Target, a bacterial PhoU domain-containing protein: MYHLLNELFEGVYQGLEMAVCAVRENNQTVAQEVVAMKEEVNRRTQAELERQSHSLAQGDGARLDVLNAEFELTDKLKRIYSLSKRIAKYWL

Starting design, a 72-residue minibinder: SFEEAKKLAISAFQILNASDDSVDESFLNAIKSAKSESELKSLFKSVASFLKSKSKLLRPLFKEFMKYLKEQ

In silico complex, binder last:
């Protein structure tokens, strides 16, 4: 059911772990890989936001509190990737 | 550069700390007080250690949240 959220989380989590690794090990190759994830993370983010928007527009049993929680999670996940990318770019 | 690095470190701390009820004012003050890129780079490695500690909490929290959503 929440396949898109799960895929987004896994991508963001991997990006964060790699950014930490790049700094701790002074590894520019890993830093470059974190930055390269931008397009995939953006695609997963947009897919989830579109799913949320369709659920809101249909309105038939969708709960606003659940949709708001999904949006806040998506926003936090996107922010975590953005942080990971900025850290990796600085280390480059 | 130096200003960009300080803004990044402050932003990193604020974003991840917002998922937690606590704020470490002494760490933010250390960032703002840094006088050189060498000092800031050392603090930035501390930011990475902070991120690692927070990352250990992310997967369990996400799993609990997804379990909650599936039950709604």
């Amino acid at each position: 059911m929440y396949h898109l959220l799960n895929e987004l989380f896994e991508g963001v989590y991997q990006g964060l772990e790699m950014a930490v690794c790049a700094v701790r090990e002074n590894n520019q190759t890993v830093a470059q890989e974190v930055v390269a994830m931008k397009e995939e993370v953006n695609r997963r983010t947009q897919a989830e936001l579109e799913r949320q928007s369709h659920s809101l527009a249909q309105g038939d049993g969708a709960r606003l509190d659940v949709l708001n929680a999904e949006f806040e999670l998506t926003d936090k996940l996107k922010r975590i990737y953005s942080l990971s990318k900025r850290i990796a770019k600085y280390w480059l | 550069s130096f200003e960009e690095a300080k803004k990044l470190a402050i932003s990193a701390f604020q974003i991840l700390n917002a998922s937690d009820d606590s704020v470490d004012e002494s760490f933010l003050n250390a960032i703002k007080s840094a006088k050189s890129e060498s000092e800031l780079k050392s603090l930035f490695k501390s930011v990475a250690s902070f991120l690692k500690s927070k990352s250990k909490l992310l997967r369990p929290l996400f799993k609990e949240f997804m379990k909650y959503l599936k039950e709604q």

The site is a mostly helical, largely hydrophobic face of the target. In the starting model, the binder's second helix does most of the work, running from target Trp91 and Val23, past Leu16, Tyr13 and Phe9, to Tyr2. Charged target residues, including Glu10, Glu17 and Arg24, border this track. Every structure and binding effect here is a computed prediction, not a measurement. Each variant is compared with the parent sequence, meaning the best design up to that point.

On changing binder Arg59 to Asn, the complex is predicted to form less readily. Arg59, in the second helix, lies against target Phe9 and Tyr13 and makes a salt bridge with Glu10. The variant has no reliable docked model, but Asn is probably too short and polar to cover those rings.

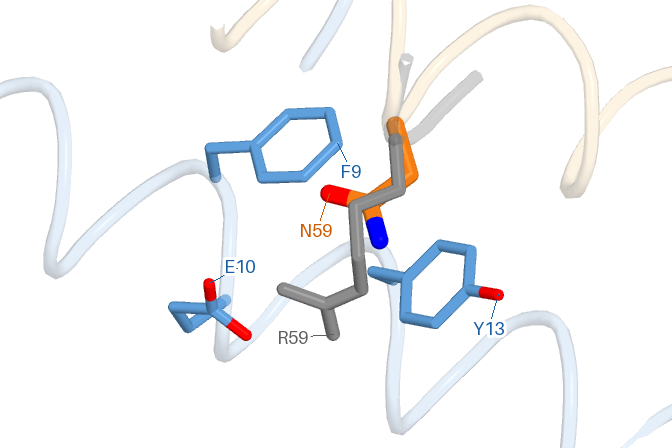
Arg59 to Asn near target Phe9, Glu10 and Tyr13, with the old side chain gray, the new one orange and target residues blue. The close-ups each come from a single predicted structure, whose polar contacts are dashed; a bond that most other predictions lack is treated as absent in the text.

Benchmarked against the parent sequence, a variant with binder Lys7 to Arg, Leu58 to Ile, Arg59 to Lys and Leu69 to Phe ranks far lower for predicted binding. Lys7 has no stable contact, but Leu58 rests on target Phe9, Tyr13 and Ile80, and Leu69 on target Tyr2 and Glu70. Conservative as they look, these replacements reshape three interface positions at once. The variant cannot be placed with confidence, and no single culprit emerges.

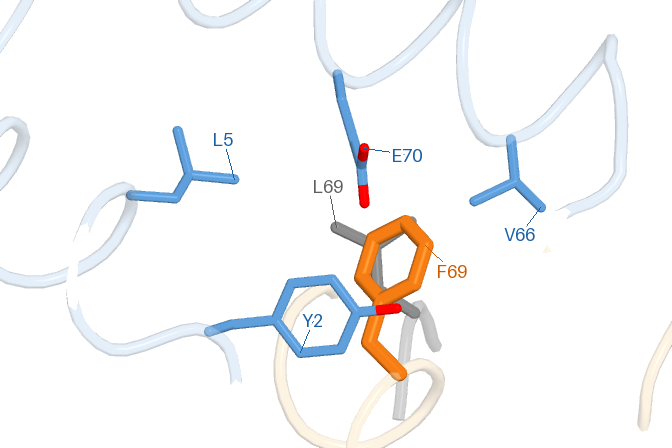
Leu69 to Phe, with target Tyr2, Leu5, Val66 and Glu70.

With binder Ser19 to Val, Glu37 to Leu, Leu58 to Ala and Phe62 to Tyr, modelled association is far poorer, and the pose is uncertain. Ser19 and Glu37 make no lasting contact, while Phe62 sits among target Asn6, Phe9 and Leu73. Shrinking Leu58 could leave a cavity beside target Phe9 and Ile80, though its effect is not separated from the others.

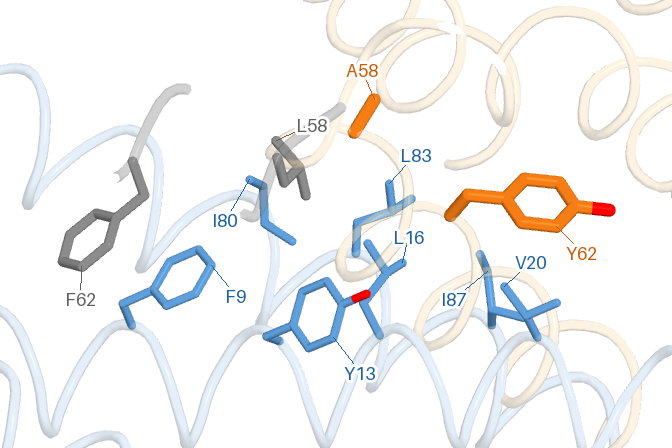
Phe62 to Tyr and Leu58 to Ala, with target residues including Phe9, Tyr13, Leu16 and Ile80.

The call for binder Lys52 to Glu is that predicted binding is about flat. Both side chains touch target Val20, and Glu turns a like-charge approach to target Arg24 into a salt bridge. However, binder Ser55 loses its hydrogen bond to target Glu17, so gains and losses may cancel. The parent sequence keeps Lys.

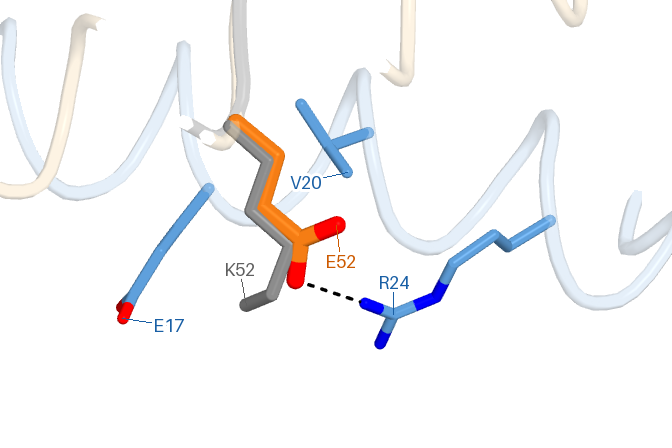
Lys52 to Glu, with target Glu17, Val20 and Arg24.

For binder Leu51 to Val together with Leu58 to Met, predicted affinity is diminished. Leu51 normally meets target Leu16, and Leu58 the patch around target Phe9. Val has less reach and Met is more flexible, so either might loosen the fit, but there is no trustworthy pose to check.

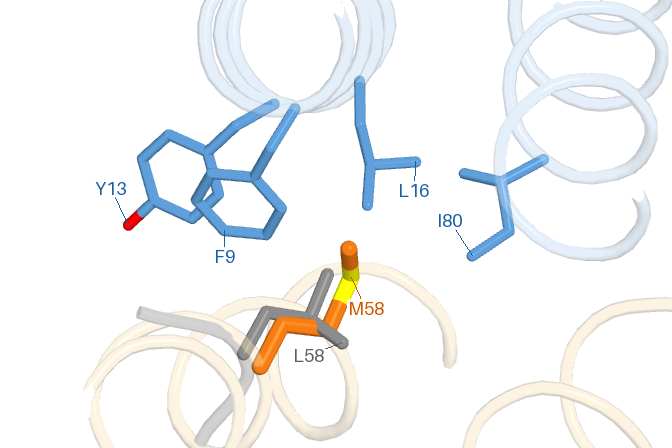
Leu58 to Met, with target Phe9, Tyr13, Leu16 and Ile80.

After binder Met66 to Ile, the complex is expected to form about as readily as before. Near the end of the second helix, either residue covers target Tyr2 and Leu5, suggesting that both hydrophobic shapes serve. The parent sequence is unchanged.

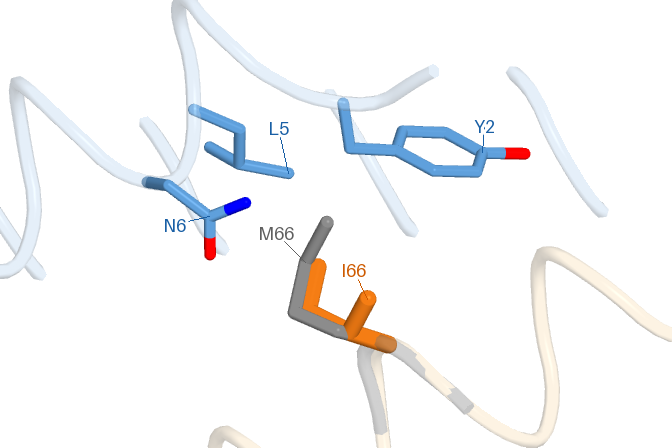
Met66 to Ile, with target Tyr2, Leu5 and Asn6.

Set against the parent sequence, binder Phe44 to Arg ranks higher for predicted binding. Phe44, early in the second helix, contacts target Ile87, Tyr90 and Trp91. Arg keeps Trp91, lies along target Val23 and Asn26, and hydrogen bonds to Asn26 and the Val23 backbone. A long chain with a polar tip seems to suit this boundary between helix and loop. Binder Ala48 also gains contact with target Arg24, and binder Leu51 with target Ile87. Arg44 is carried forward.

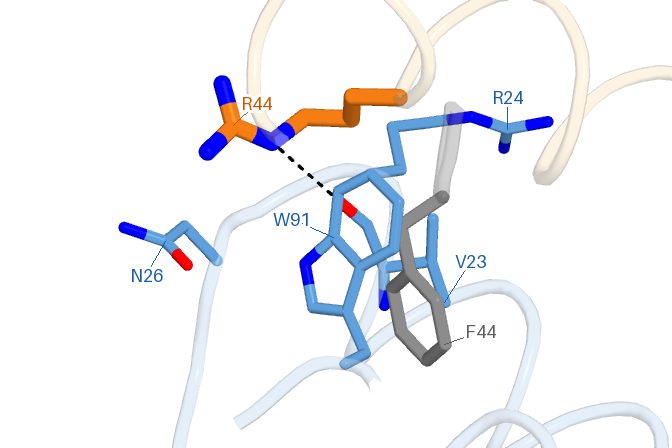
Phe44 to Arg, with target Val23, Arg24, Asn26 and Trp91.

The variant combining binder Arg44 to Leu and Leu69 to Tyr is modelled as associating far less readily, and has no dependable pose. Leu cannot supply the side-chain hydrogen bonds of Arg44, while Tyr adds bulk where Leu69 meets target Tyr2 and Glu70. Either or both could be responsible.

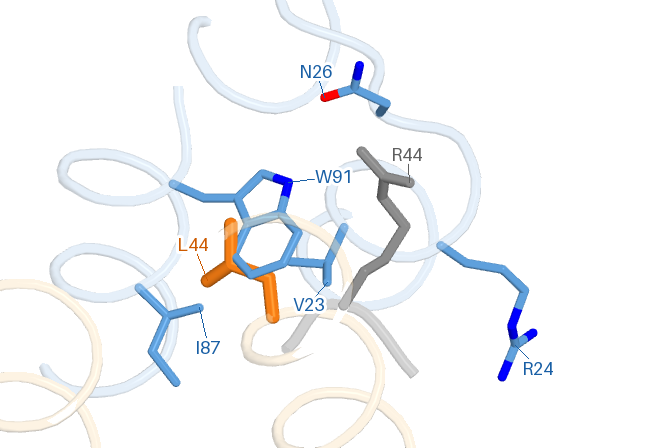
Arg44 to Leu, with target Val23, Arg24, Asn26, Ile87 and Trp91.

With binder Asp24 to Ala and Leu28 to Lys, computed binding is up by a large margin. Both are in the first helix, where Asp24 only grazes target Leu83 and Leu28 has no consistent partner. Now Ala24 sits against target Arg86, with a backbone hydrogen bond to Tyr90, and Lys28 lies on that same tyrosine. Farther along, binder Phe2 and Lys6 reach target Val66 and Ala69. Perhaps a small residue and a long, flexible one together let this helix settle onto the target. The pair joins the parent sequence, with the credit undivided.

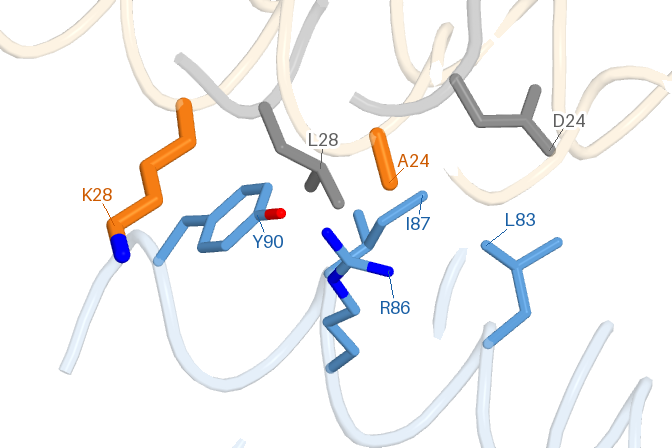
Asp24 to Ala and Leu28 to Lys, with target Leu83, Arg86, Ile87 and Tyr90.

Binder Arg59 to Phe leaves predicted affinity roughly where it was. Phe still covers target Phe9 and Tyr13, although the salt bridge to Glu10 goes. Taken with the Asn variant, this suggests that covering the rings matters more than carrying a charge. Arg59 stays.

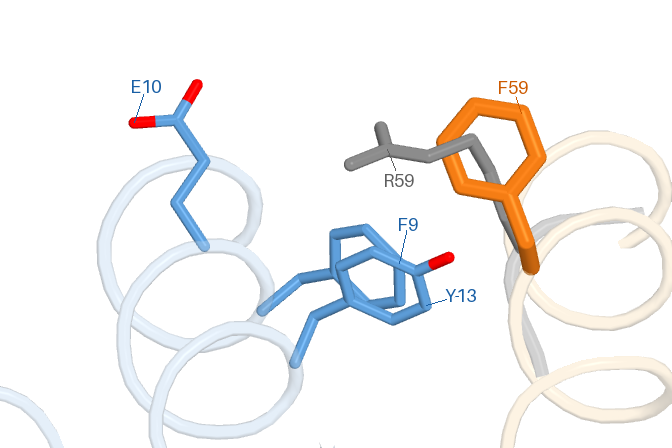
Arg59 to Phe, with target Phe9, Glu10 and Tyr13.

Upon changing binder Leu51 to Arg, the complex is predicted to form far less readily. In the current parent sequence, Leu51 is surrounded by target Leu16, Ala19, Val20 and Ile87. No convincing pose is found for the variant, and the likely trouble is a large, charged group forced into a hydrophobic pocket.

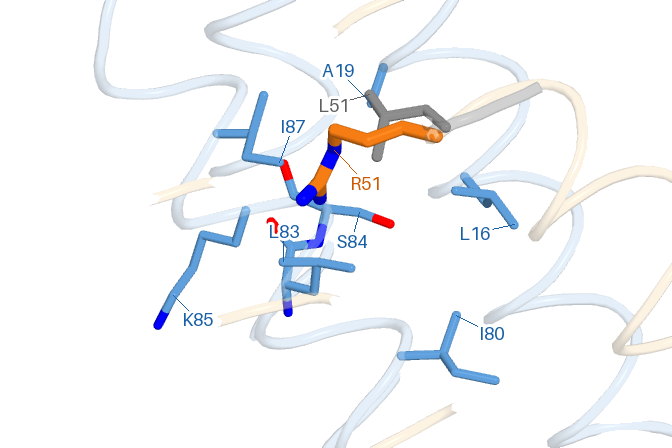
Leu51 to Arg, with target residues including Leu16, Ala19, Ile80, Leu83 and Ile87.

Compared with the parent sequence, binder Phe62 to Trp ranks lower for computed binding. Locally it looks attractive: Trp retains target Phe9, Leu73 and Leu77, adds Leu5 and hydrogen bonds to Asn6. But the first helix changes partners, with binder Phe2 and Lys6 leaving target Val66 and Ala69 as other contacts form. The larger ring may be nudging the binder out of its preferred position.

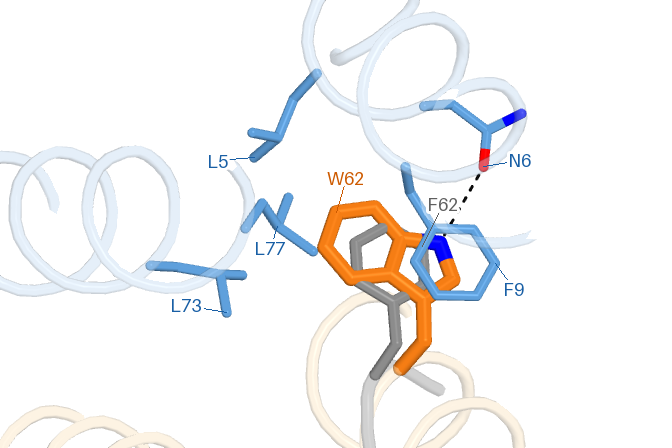
Phe62 to Trp, with target Leu5, Asn6, Phe9, Leu73 and Leu77.

A variant carrying binder Ala24 to Glu and Arg59 to His associates less readily in the prediction. Glu24 makes a salt bridge with target Arg86 and a hydrogen bond to Tyr90. His59 stays on target Phe9 and Tyr13 without the bridge to Glu10. Meanwhile, the first helix loses contact with target Val66, Glu72 and Leu77. Glu might hold that helix away, though His may contribute to the decline.

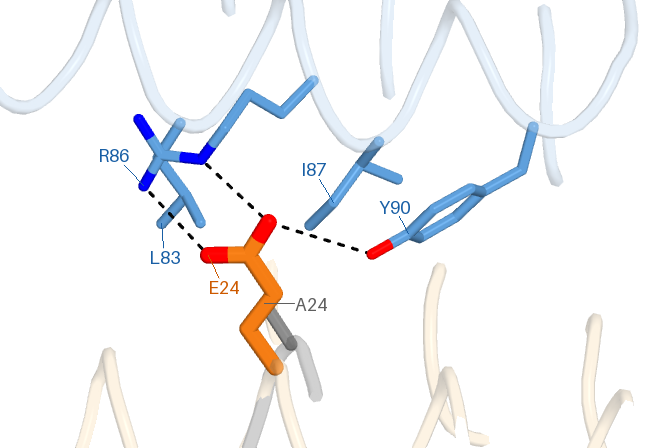
Ala24 to Glu, with target Leu83, Arg86, Ile87 and Tyr90.

For binder Lys70 to Ile, the computed verdict is little change in binding. Both residues touch target Tyr2 at the edge of the site, where a carbon chain seems sufficient with or without a charge. The replacement is not kept.

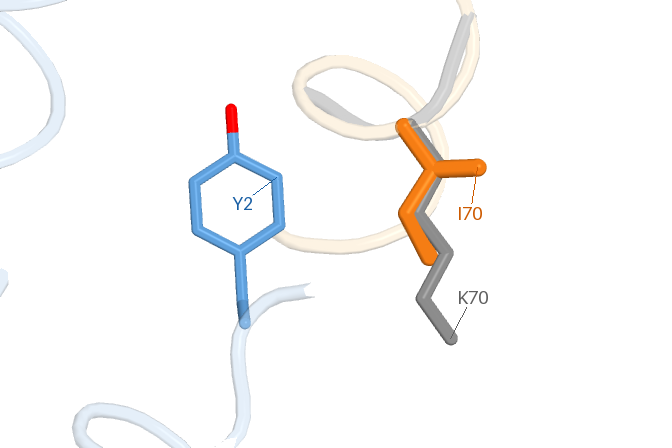
Lys70 to Ile, with target Tyr2.

With binder Asp20 to Leu, Lys54 to Val, Phe62 to Tyr and Met66 to Ile, predicted affinity improves. Asp20 touches target Leu83, whereas Leu20 covers both Leu83 and Ile80. Lys54 also touches Leu83, while Val54 meets target Leu16 instead. Both replacements remove charge from a hydrophobic surface, which plausibly helps. Tyr62 keeps the contacts with target Phe9, Leu73 and Leu77, and adds hydrogen bonds to Asn6 and the backbone of Leu5 and Asn6. Ile66, like Met, rests on target Tyr2.

All four enter the parent sequence. Ile66 made little predicted difference alone, which points toward the other three without singling one out. Tyr62 also appeared in the poorly ranked variant with Ala58, so that result need not count against it.

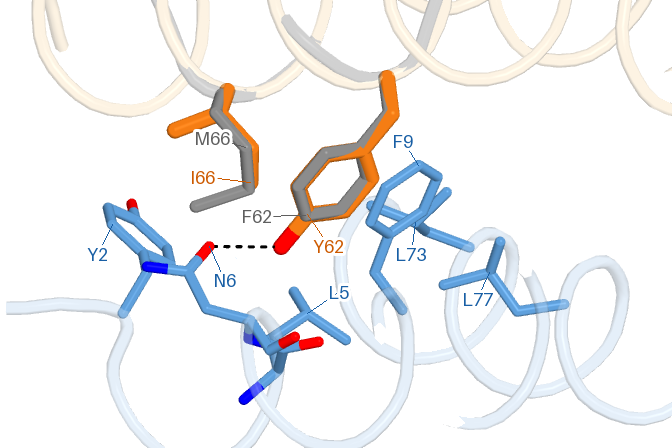
Phe62 to Tyr and Met66 to Ile, with target Tyr2, Leu5, Asn6, Phe9, Leu73 and Leu77.

When binder Arg44 becomes Trp, the complex is expected to form less readily. Trp keeps target Asn26 and Trp91 but loses Val23, as does binder Phe27. The hydrogen bonds of Arg44 are not evident in the current parent model, so its advantage over the aromatic residues may owe as much to its slim, flexible shape.

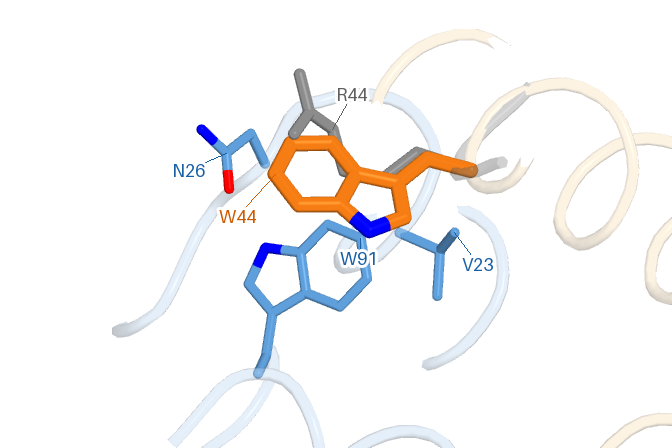
Arg44 to Trp, with target Val23, Asn26 and Trp91.

Against the parent sequence, binder Phe13 to His with Tyr62 to Trp ranks lower for predicted binding. Phe13, in the first helix, spans target Leu73, Lys76 and Ile80, and the smaller, more polar His loses Ile80. Trp62 keeps the hydrogen bond to the target Asn6 side chain but gives up those to the backbone. The drop is consistent with the earlier Trp62 result, though His13 may share the blame.

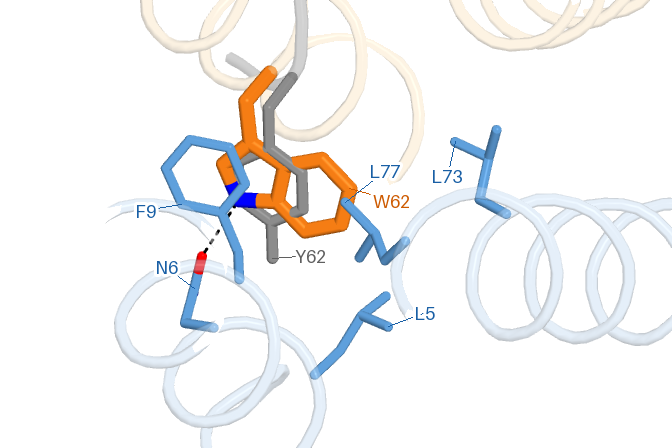
Tyr62 to Trp, with target Leu5, Asn6, Phe9, Leu73 and Leu77.

The best design overall therefore carries Asp20 to Leu, Asp24 to Ala, Leu28 to Lys, Phe44 to Arg, Lys54 to Val, Phe62 to Tyr and Met66 to Ile. Its predicted binding is far better than that of the starting design, and its interface is modelled confidently.

Final sequence: SFEEAKKLAISAFQILNASLDSVAESFKNAIKSAKSESELKSLRKSVASFLKSVSKLLRPLYKEFIKYLKEQ

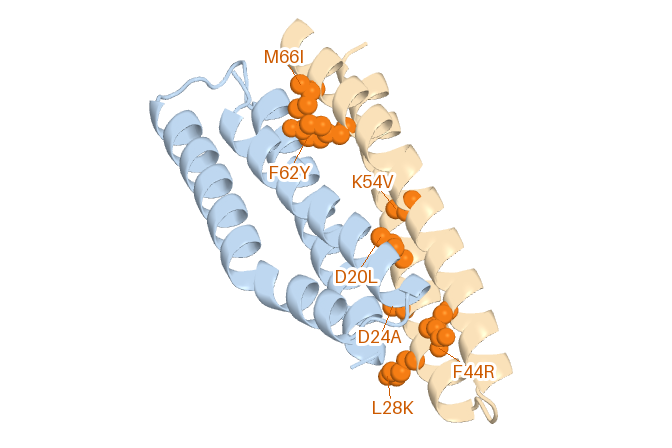
The whole final complex, with the target pale blue, the binder pale orange and side chains that differ from the start as orange spheres.

For this target, the predictions favor two helices meeting over a hydrophobic center. That means Leu at binder positions 51 and 58, and, on the evidence of combined replacements, Phe13, Leu20 and Val54, together covering target Phe9, Leu16, Ile80, Leu83 and Ile87. Binder position 62 suits Phe or Tyr, with Tyr able to reach the target backbone. Near target Tyr90, the favored pairing is a small Ala24 with Lys28 on the binder.

At the edges, the models prefer a long, flexible Arg at binder position 44, beside target Val23 and Trp91, and Arg or Phe at position 59 to cover target Phe9. Binder positions 52, 66 and 70 tolerate the alternatives tried. The things to avoid are charge at 51, a short polar residue at 59 and Trp at 44 or 62. Variants that replace Leu58 or Leu69 also fare poorly, though always with other changes. A new salt bridge is not enough by itself, and the predictions appear to care more about how closely both helices fit.